Student: The target is UPF0102 protein ENL50_10965 from a Deltaproteobacteria bacterium. Its site spans helices, a strand and adjoining loops, and the binder is a nanobody.

Target: MFFKQKLGEKGEKLARGYLRKKGYRILEERYRTRFGELDLICREGKTIIFVEVRARKLEDGIKVEESIRDRKIEHLVKSAQVWLGRKRLKGFKLRFDLISVNFAIHPPELVHYPGWIQSHLDL

Starting nanobody: QVQLVESGGGLVQAGGSLRLSCAASGFTSSILVMYWYRQAPGKEREWVAAIYVVIDRTEYADSVKGRFTISRDNAKNTVYLQMNSLKPEDTAVYYCYVQGVGNYWGQGTQVTVSA

Co-folded model of the target and the binder:
């Protein structure tokens, strides 16, 4: 647990830097609900973006976009609803992104999948 | 493909009532919030009401509180707007908006309230 916690923290730090450089405003970090935790919540214009960050160190043959389970996606969506209800935001578009950080490569490879969770669920 | 179809608009005298419907079709299970918006001629689209599907919470613009009620039919993926005590200033095109994993607008239904 200790090493996984530090790897996740490093991945989130890289993701925050990447998102800020893209002009996203970070609204929340590690937002907890009864359904789970949202890694990052961002805003770009009139779009709210919920970002899942997946950090890994080993190549295990499983694509990062395929490693997110349907139950995790359901919990992300429910947690987003809790956050939206408390913030009372209207008229914003919502987007659910994945950021993958692969520490097995130097420098670490960061890949951003805008709207990946939405397309995964729309099937 | 997701489609939103509004219905129930029309011409009504001040003090009257209308019930708008928004039927969502071709959708996934990803709907988080369903809204009603309206747009009067020459004005910007404004929010009217919201229903937060997961937490089952409703909210209303101050201008319609006590007169309008938003509700949904879970079995039909349909949201309703019951509009009572209508006023001429309620005249607008009313739009359904679904916010979730995808974001979709309906095409609108005209409501006209005569004095």
């Amino acid at each position: 647990m200790f090493f996984k916690q530090k790897l996740g923290e490093k991945g989130e730090k890289l993701a925050r830097g990447y998102l800020r450089k893209k002009g996203y405003r970070i609204l929340e970090e590690r937002y907890r609900t009864r359904f789970g935790e949202l890694d990052l919540i961002c805003r770009e214009g009139k779009t709210i973006i919920f970002v899942e960050v997946r950090a890994r160190k080993l190549e295990d043959g499983i694509k990062v976009e395929e490693s997110i389970r349907d139950r995790k996606i359901e919990h992300l969506v429910k947690s987003a609803q809790v956050w939206l209800g408390r913030k009372r935001l209207k008229g914003f578009k919502l987007r659910f992104d994945l950021i993958s950080v692969n520490f097995a490569i130097h420098p670490p490879e960061l890949v951003h999948y805008p709207g990946w969770i939405q397309s995964h669920l729309d099937l | 493909q997701v489609q939103l179809v509004e219905s129930g608009g029309g011409l009504v005298q001040a003090g009257g009532s209308l019930r708008l419907s928004c039927a969502a079709s071709g959708f996934t299970s990803s709907i988080l919030v369903m809204y009603w918006y309206r747009q009067a001629p020459g004005k910007e689209r404004e929010w009217v009401a919201a229903i937060y599907v997961v937490i089952d919470r409703t909210e209303y613009a101050d201008s319609v509180k006590g007169r309008f009620t938003i509700s949904r039919d879970n079995a039909k993926n349909t949201v309703y707007l019951q509009m009572n005590s209508l006023k001429p200033e309620d005249t607008a095109v009313y739009y359904c908006y679904v916010q979730g994993v995808g974001n979709y607008w309906g095409q609108g239904t005209q409501v006209t309230v005569s004095a």

Tutor: Every structure and outcome here is a computer prediction, with no binding measurements behind it. Numbering runs sequentially along each chain, without an antibody scheme. Initially, binder Leu32, Tyr52 and Val54 surround target Gln81, while CDR3 hydrogen-bonds to the backbone of target Phe92 and Leu94.

Student: What happens in the first round, with Ile55 to Tyr in the binder's CDR2?

Tutor: It ranks worse than the start, which remains the baseline. Ile55 only grazes target Arg34, Gln81 and Val82. With tyrosine the binder has no reliable placement, perhaps because the ring is too bulky.

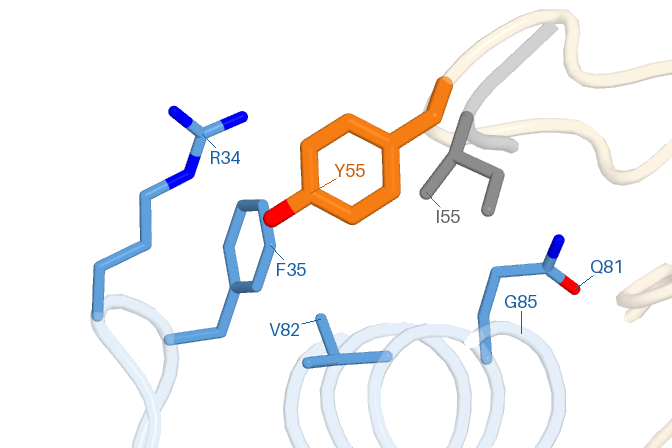
Ile55 (gray) to Tyr (orange), with target residues including Arg34, Gln81 and Val82 in blue. Here and below, any dashes link polar atoms that lie close in one sampled model; the text goes by what most predictions agree on, which may be fewer bonds.

Student: What about Phe27 to Lys together with Leu32 to Phe, in CDR1?

Tutor: The pair outperforms in silico and becomes the baseline. Neither residue at 27 makes a lasting contact. Leu32 rests against target Val77 and Gln81; Phe32 keeps Val77 and a backbone hydrogen bond to Gln81, and reaches Leu94 and Phe96. The ring plausibly suits this hydrophobic patch, but this round cannot separate the edits.

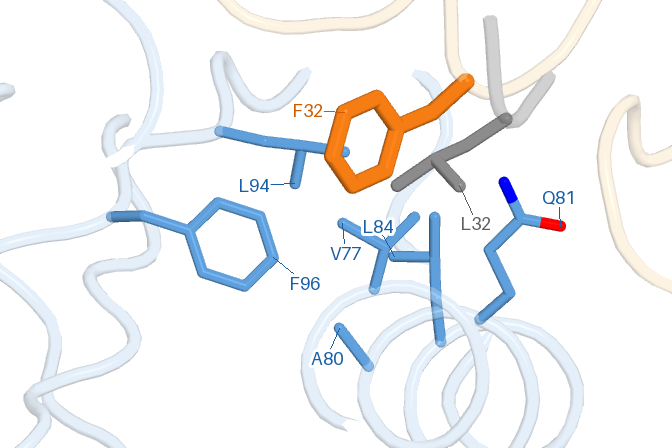
Leu32 to Phe, with target Val77, Gln81, Leu94 and Phe96.

Student: And Val101 to Leu, in CDR3?

Tutor: It is predicted to strengthen binding, so it stays. Its contact moves from target Gln118 to Phe96, probably a better partner for a longer nonpolar side chain.

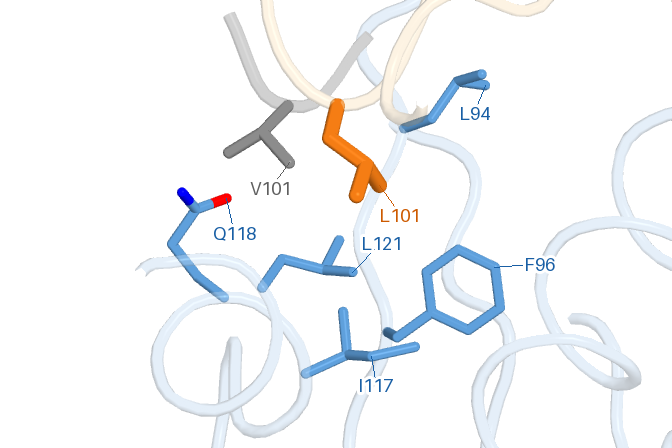
Val101 to Leu, with target Phe96 and Gln118.

Student: How does Lys27 to His fare alongside Tyr52 to Glu in CDR2?

Tutor: That combination ranks far worse and is dropped. In the baseline, Lys27 now touches target Asp122 and Tyr52 lies against Gly85. The variant has no dependable pose. Losing the positive charge or the aromatic surface could be responsible.

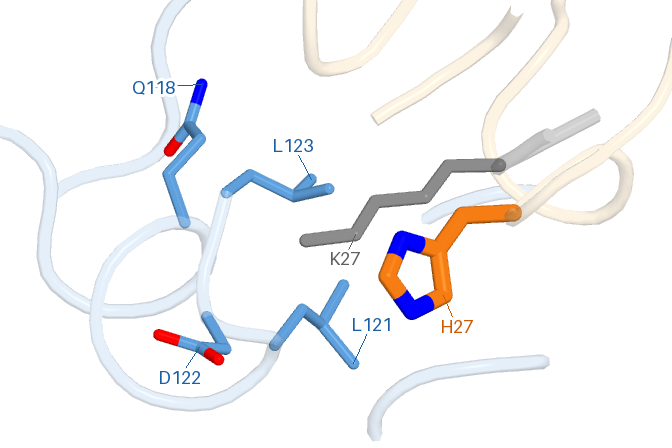
Lys27 to His, with target Leu121, Asp122 and Leu123.

Student: Suppose the only edit is Lys27 to Phe, the original residue?

Tutor: Predicted binding is much weaker. The model no longer places the binder with confidence. This isolates Lys27 as important to the baseline, probably because its positive charge complements target Asp122.

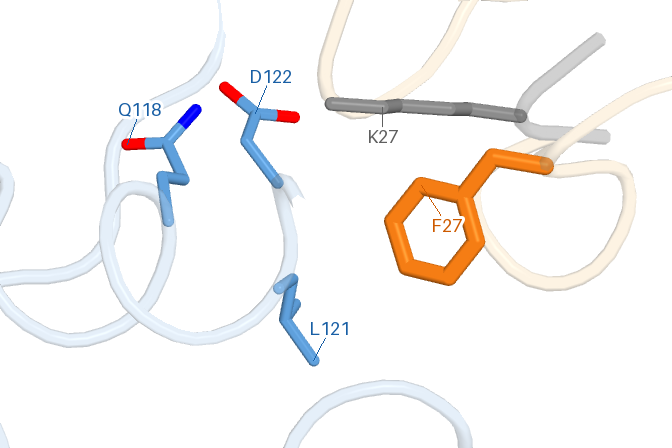
Lys27 to Phe, with target Gln118, Leu121 and Asp122.

Student: And the other reversal, Phe32 to Leu?

Tutor: It underperforms badly in silico. Phe32 nestles among target Val77, Ala80, Gln81, Leu84, Leu94 and Phe96. Leucine makes a backbone hydrogen bond to Gln81 but packs only against Phe96, apparently underfilling the space between helix and strand.

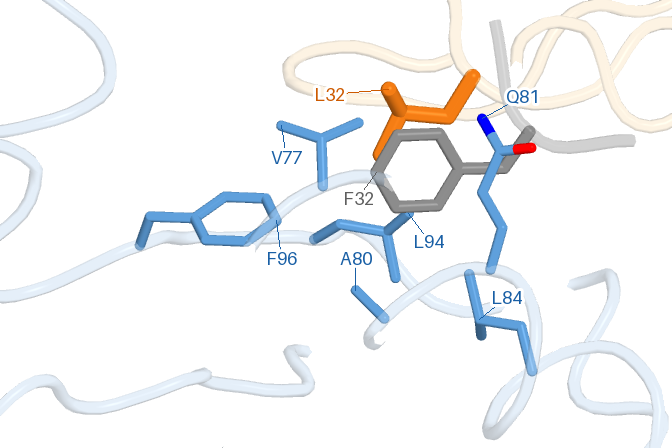
Phe32 to Leu, with target Val77, Gln81, Leu84 and Phe96.

Student: What does Lys27 to Arg do?

Tutor: The ranking is about the same, and lysine stays. Arginine trades the contact with target Asp122 for a light brush with Gln118. Since it is tolerated and phenylalanine is not, charge may matter more than the exact contact.

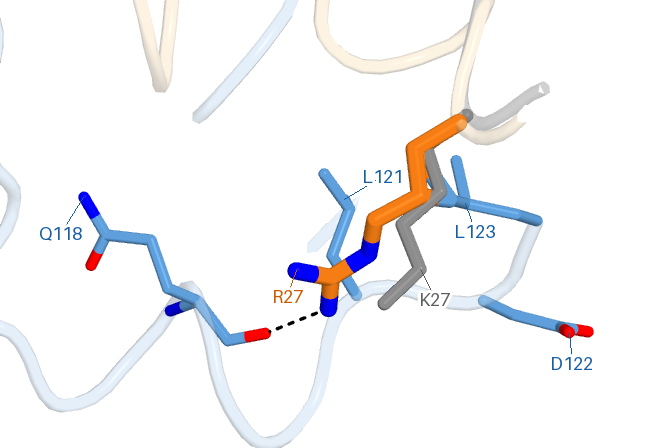
Lys27 to Arg, with target Gln118 and Asp122.

Student: How about Phe32 to Ser?

Tutor: It ranks far worse. No convincing pose emerges, presumably because a small polar side chain cannot cover target Val77, Leu94 and Phe96 as the ring does.

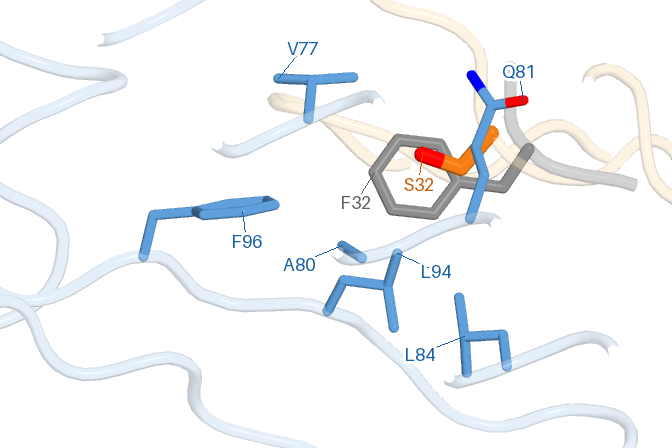
Phe32 to Ser, with target Val77, Leu94 and Phe96.

Student: And Phe32 to Ala?

Tutor: Alanine is predicted to bind far worse too. Its placement is uncertain, and together with leucine it suggests that this patch needs size as well as hydrophobicity. Phe32 stays.

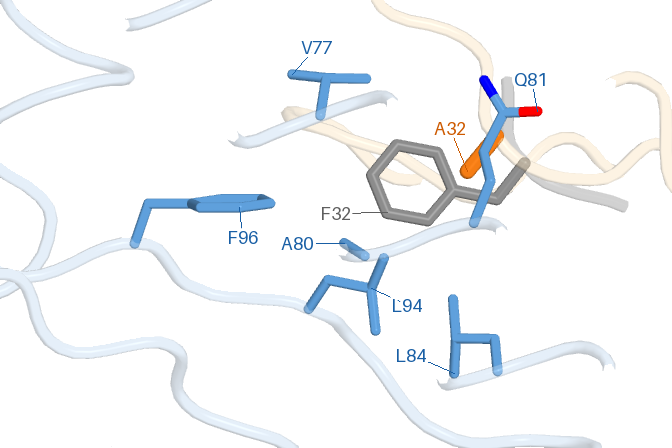
Phe32 to Ala, with target Ala80, Leu84 and Phe96.

Student: Next door in CDR1, what comes of Ile31 to His?

Tutor: It underperforms in silico and is set aside. Ile31 makes a backbone hydrogen bond to target Gln81, whereas histidine has no persistent contact. Binder Val54 gains such a bond to Gln81, so the loops may rearrange without making up the loss.

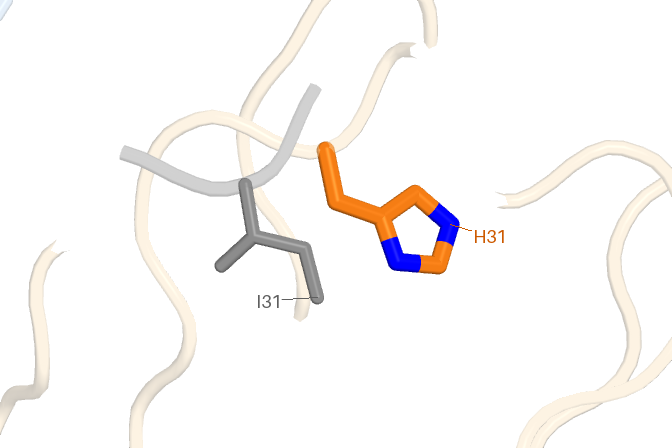
Ile31 to His, with no target residue near enough to draw.

Student: What about Ile55 to Leu?

Tutor: Predicted binding is essentially unchanged, so isoleucine remains. Both touch target Val82, and leucine adds Gly85. A similarly sized aliphatic side chain seems acceptable where tyrosine fares worse.

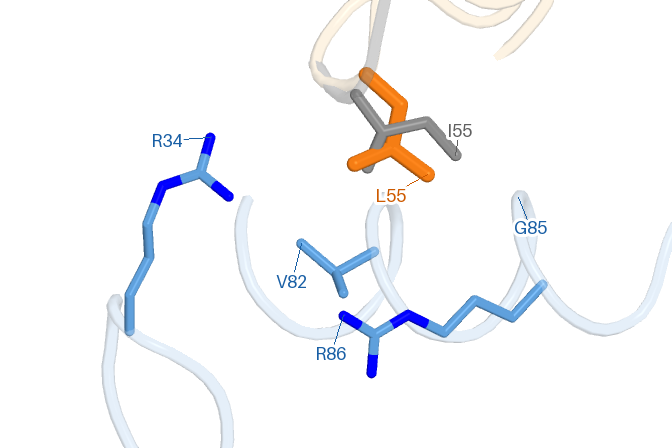
Ile55 to Leu, with target Val82 and Gly85.

Student: And Gly100 to Trp, in CDR3?

Tutor: This is predicted to weaken binding greatly, and glycine stays. Gly100 just skims target Leu94, and tryptophan leaves the complex without a trustworthy pose. It may crowd the interface or distort the loop.

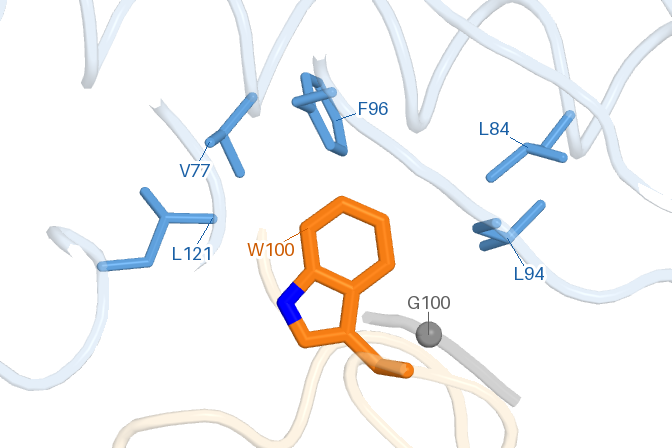
Gly100 to Trp, with target Leu94, Phe96 and Leu121.

Student: How does the round with Val53 to Thr, in CDR2, go?

Tutor: It ranks better and becomes the baseline. Valine hardly reaches target Gln81, while threonine, similar in shape but bearing a hydroxyl, hydrogen-bonds to it. Binder Val54 and Ile55 gain backbone hydrogen bonds to Gln81, and Ile55 meets target Lys78, suggesting that the loop settles against the helix.

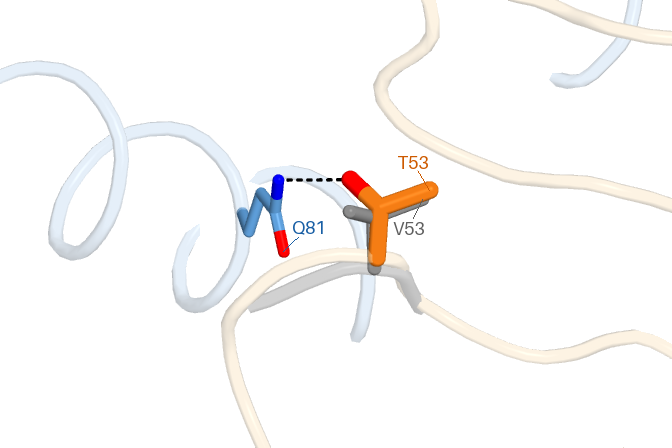
Val53 to Thr beside target Gln81, with the old binder overlaid on the new pose.

Student: What about its neighbor, Tyr52 to Thr?

Tutor: That is predicted to bind worse, so tyrosine stays. Tyr52 covers target Gln81 and Gly85, but threonine reaches only Gly85. The pose shifts: CDR1 gains some contacts, while binder Tyr35 leaves target Lys90 and binder Val54 loses its Lys78 contact and Gln81 hydrogen bond. The ring may help orient the binder.

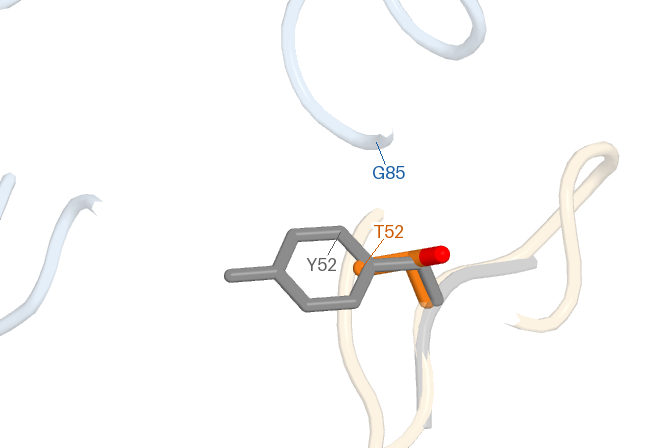
Tyr52 to Thr beside target Gly85, with the old binder overlaid on the new pose.

Student: And Tyr35 to Val, in CDR1?

Tutor: It underperforms by a wide margin in silico and is discarded. Tyr35 lies against target Lys90, and with valine no pose is reliable. Valine is probably too short to support lysine's long hydrocarbon stem.

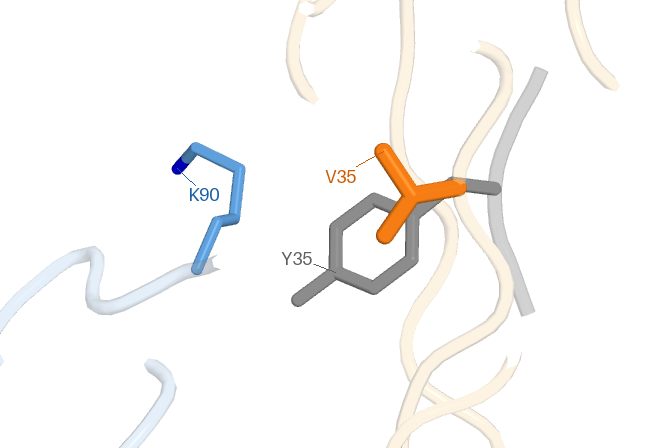
Tyr35 to Val, with target Lys90.

Student: What follows from Tyr97 to His, in CDR3?

Tutor: The design ranks worse, leaving the baseline in place. Tyr97 hydrogen-bonds to the backbone of target Lys90, which the shorter histidine apparently cannot reach. Binder Ile55 also loses contact with target Phe35 and Lys78, along with its hydrogen bond to Gln81.

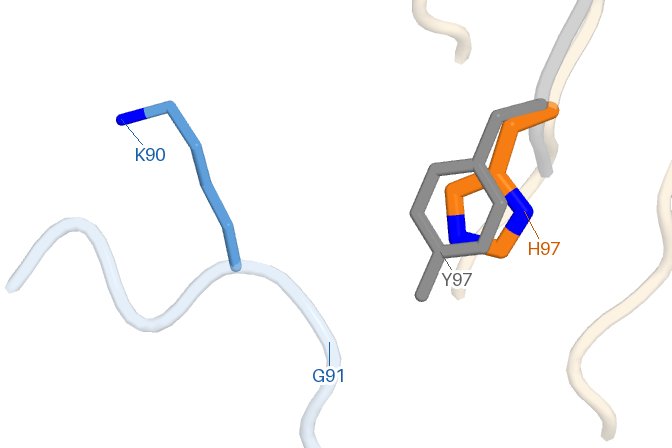
Tyr97 to His, with target Lys90 and Gly91.

Student: How about Val54 to Leu, in CDR2?

Tutor: It is predicted to strengthen binding and is carried forward. Leucine keeps valine's contacts with target Lys78 and Gln81 and extends to Val77, plausibly burying more hydrophobic surface. Binder Thr53 adds a backbone hydrogen bond to Gln81, and binder Leu101 meets target Ile117.

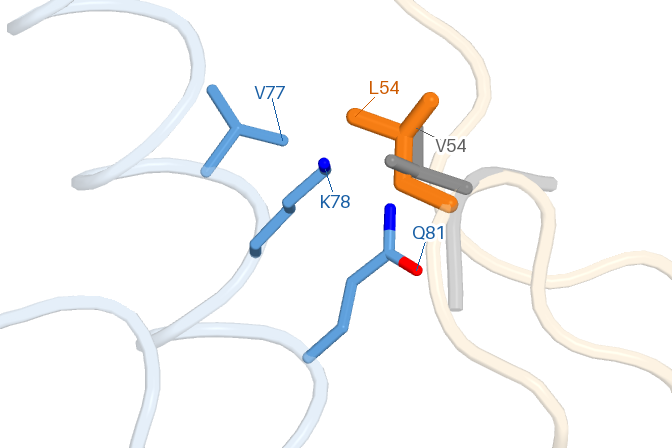
Val54 to Leu, with target Val77, Lys78 and Gln81.

Student: And Arg57 to Ser in CDR2, combined with Gly100 to Arg?

Tutor: Together they rank far worse and are dropped. Arg57 touches target Gly85 and hydrogen-bonds to its backbone, while Gly100 grazes target Leu94. The variant docks differently, with Ser57 bonding to the backbone of target Phe92 and Arg100 forming a salt bridge with target Asp70. Either edit could drive that change.

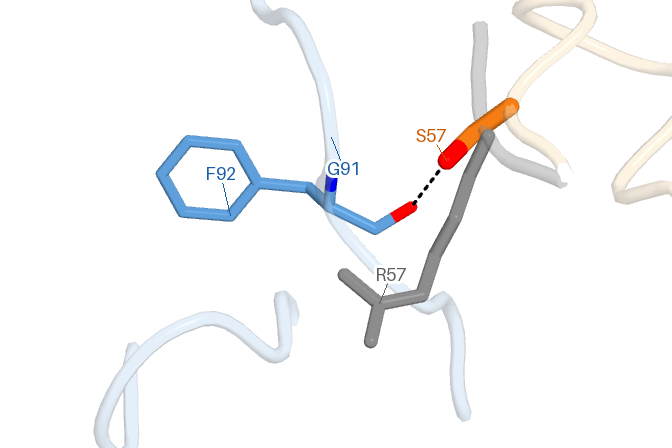
Arg57 to Ser beside target Gly91 and Phe92, with the old binder overlaid on the new pose.

Student: Which design comes out best overall?

Tutor: The one carrying Phe27 to Lys, Leu32 to Phe, Val53 to Thr, Val54 to Leu and Val101 to Leu. It ranks far better than the start, with a confidently predicted interface.

Its sequence: QVQLVESGGGLVQAGGSLRLSCAASGKTSSIFVMYWYRQAPGKEREWVAAIYTLIDRTEYADSVKGRFTISRDNAKNTVYLQMNSLKPEDTAVYYCYVQGLGNYWGQGTQVTVSA

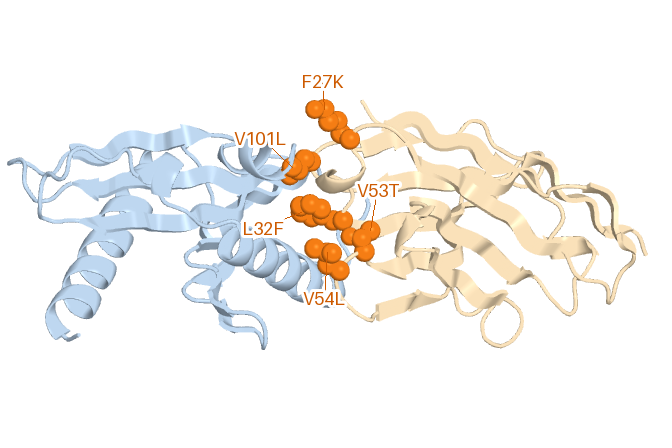
The final complex, with the target pale blue, the binder pale orange and the changed side chains as orange spheres.

Student: So what does this target want from a binder?

Tutor: The predictions favor phenylalanine at binder position 32, against target Val77, Leu94 and Phe96, with leucine at 101 beside target Ile117 and Leu121, and a positive side chain at 27 near target Asp122. Around target Gln81, they favor tyrosine at 52, a hydrogen-bonding threonine at 53, leucine at 54 and an aliphatic residue at 55. Binder Tyr35 and Tyr97 hold target Lys90 by its side chain and backbone respectively.

They disfavor shrinking those aromatic residues, or placing phenylalanine at 27, histidine at 31 or tyrosine at 55. Bulk at 100 also looks risky, although only tryptophan is tried there alone.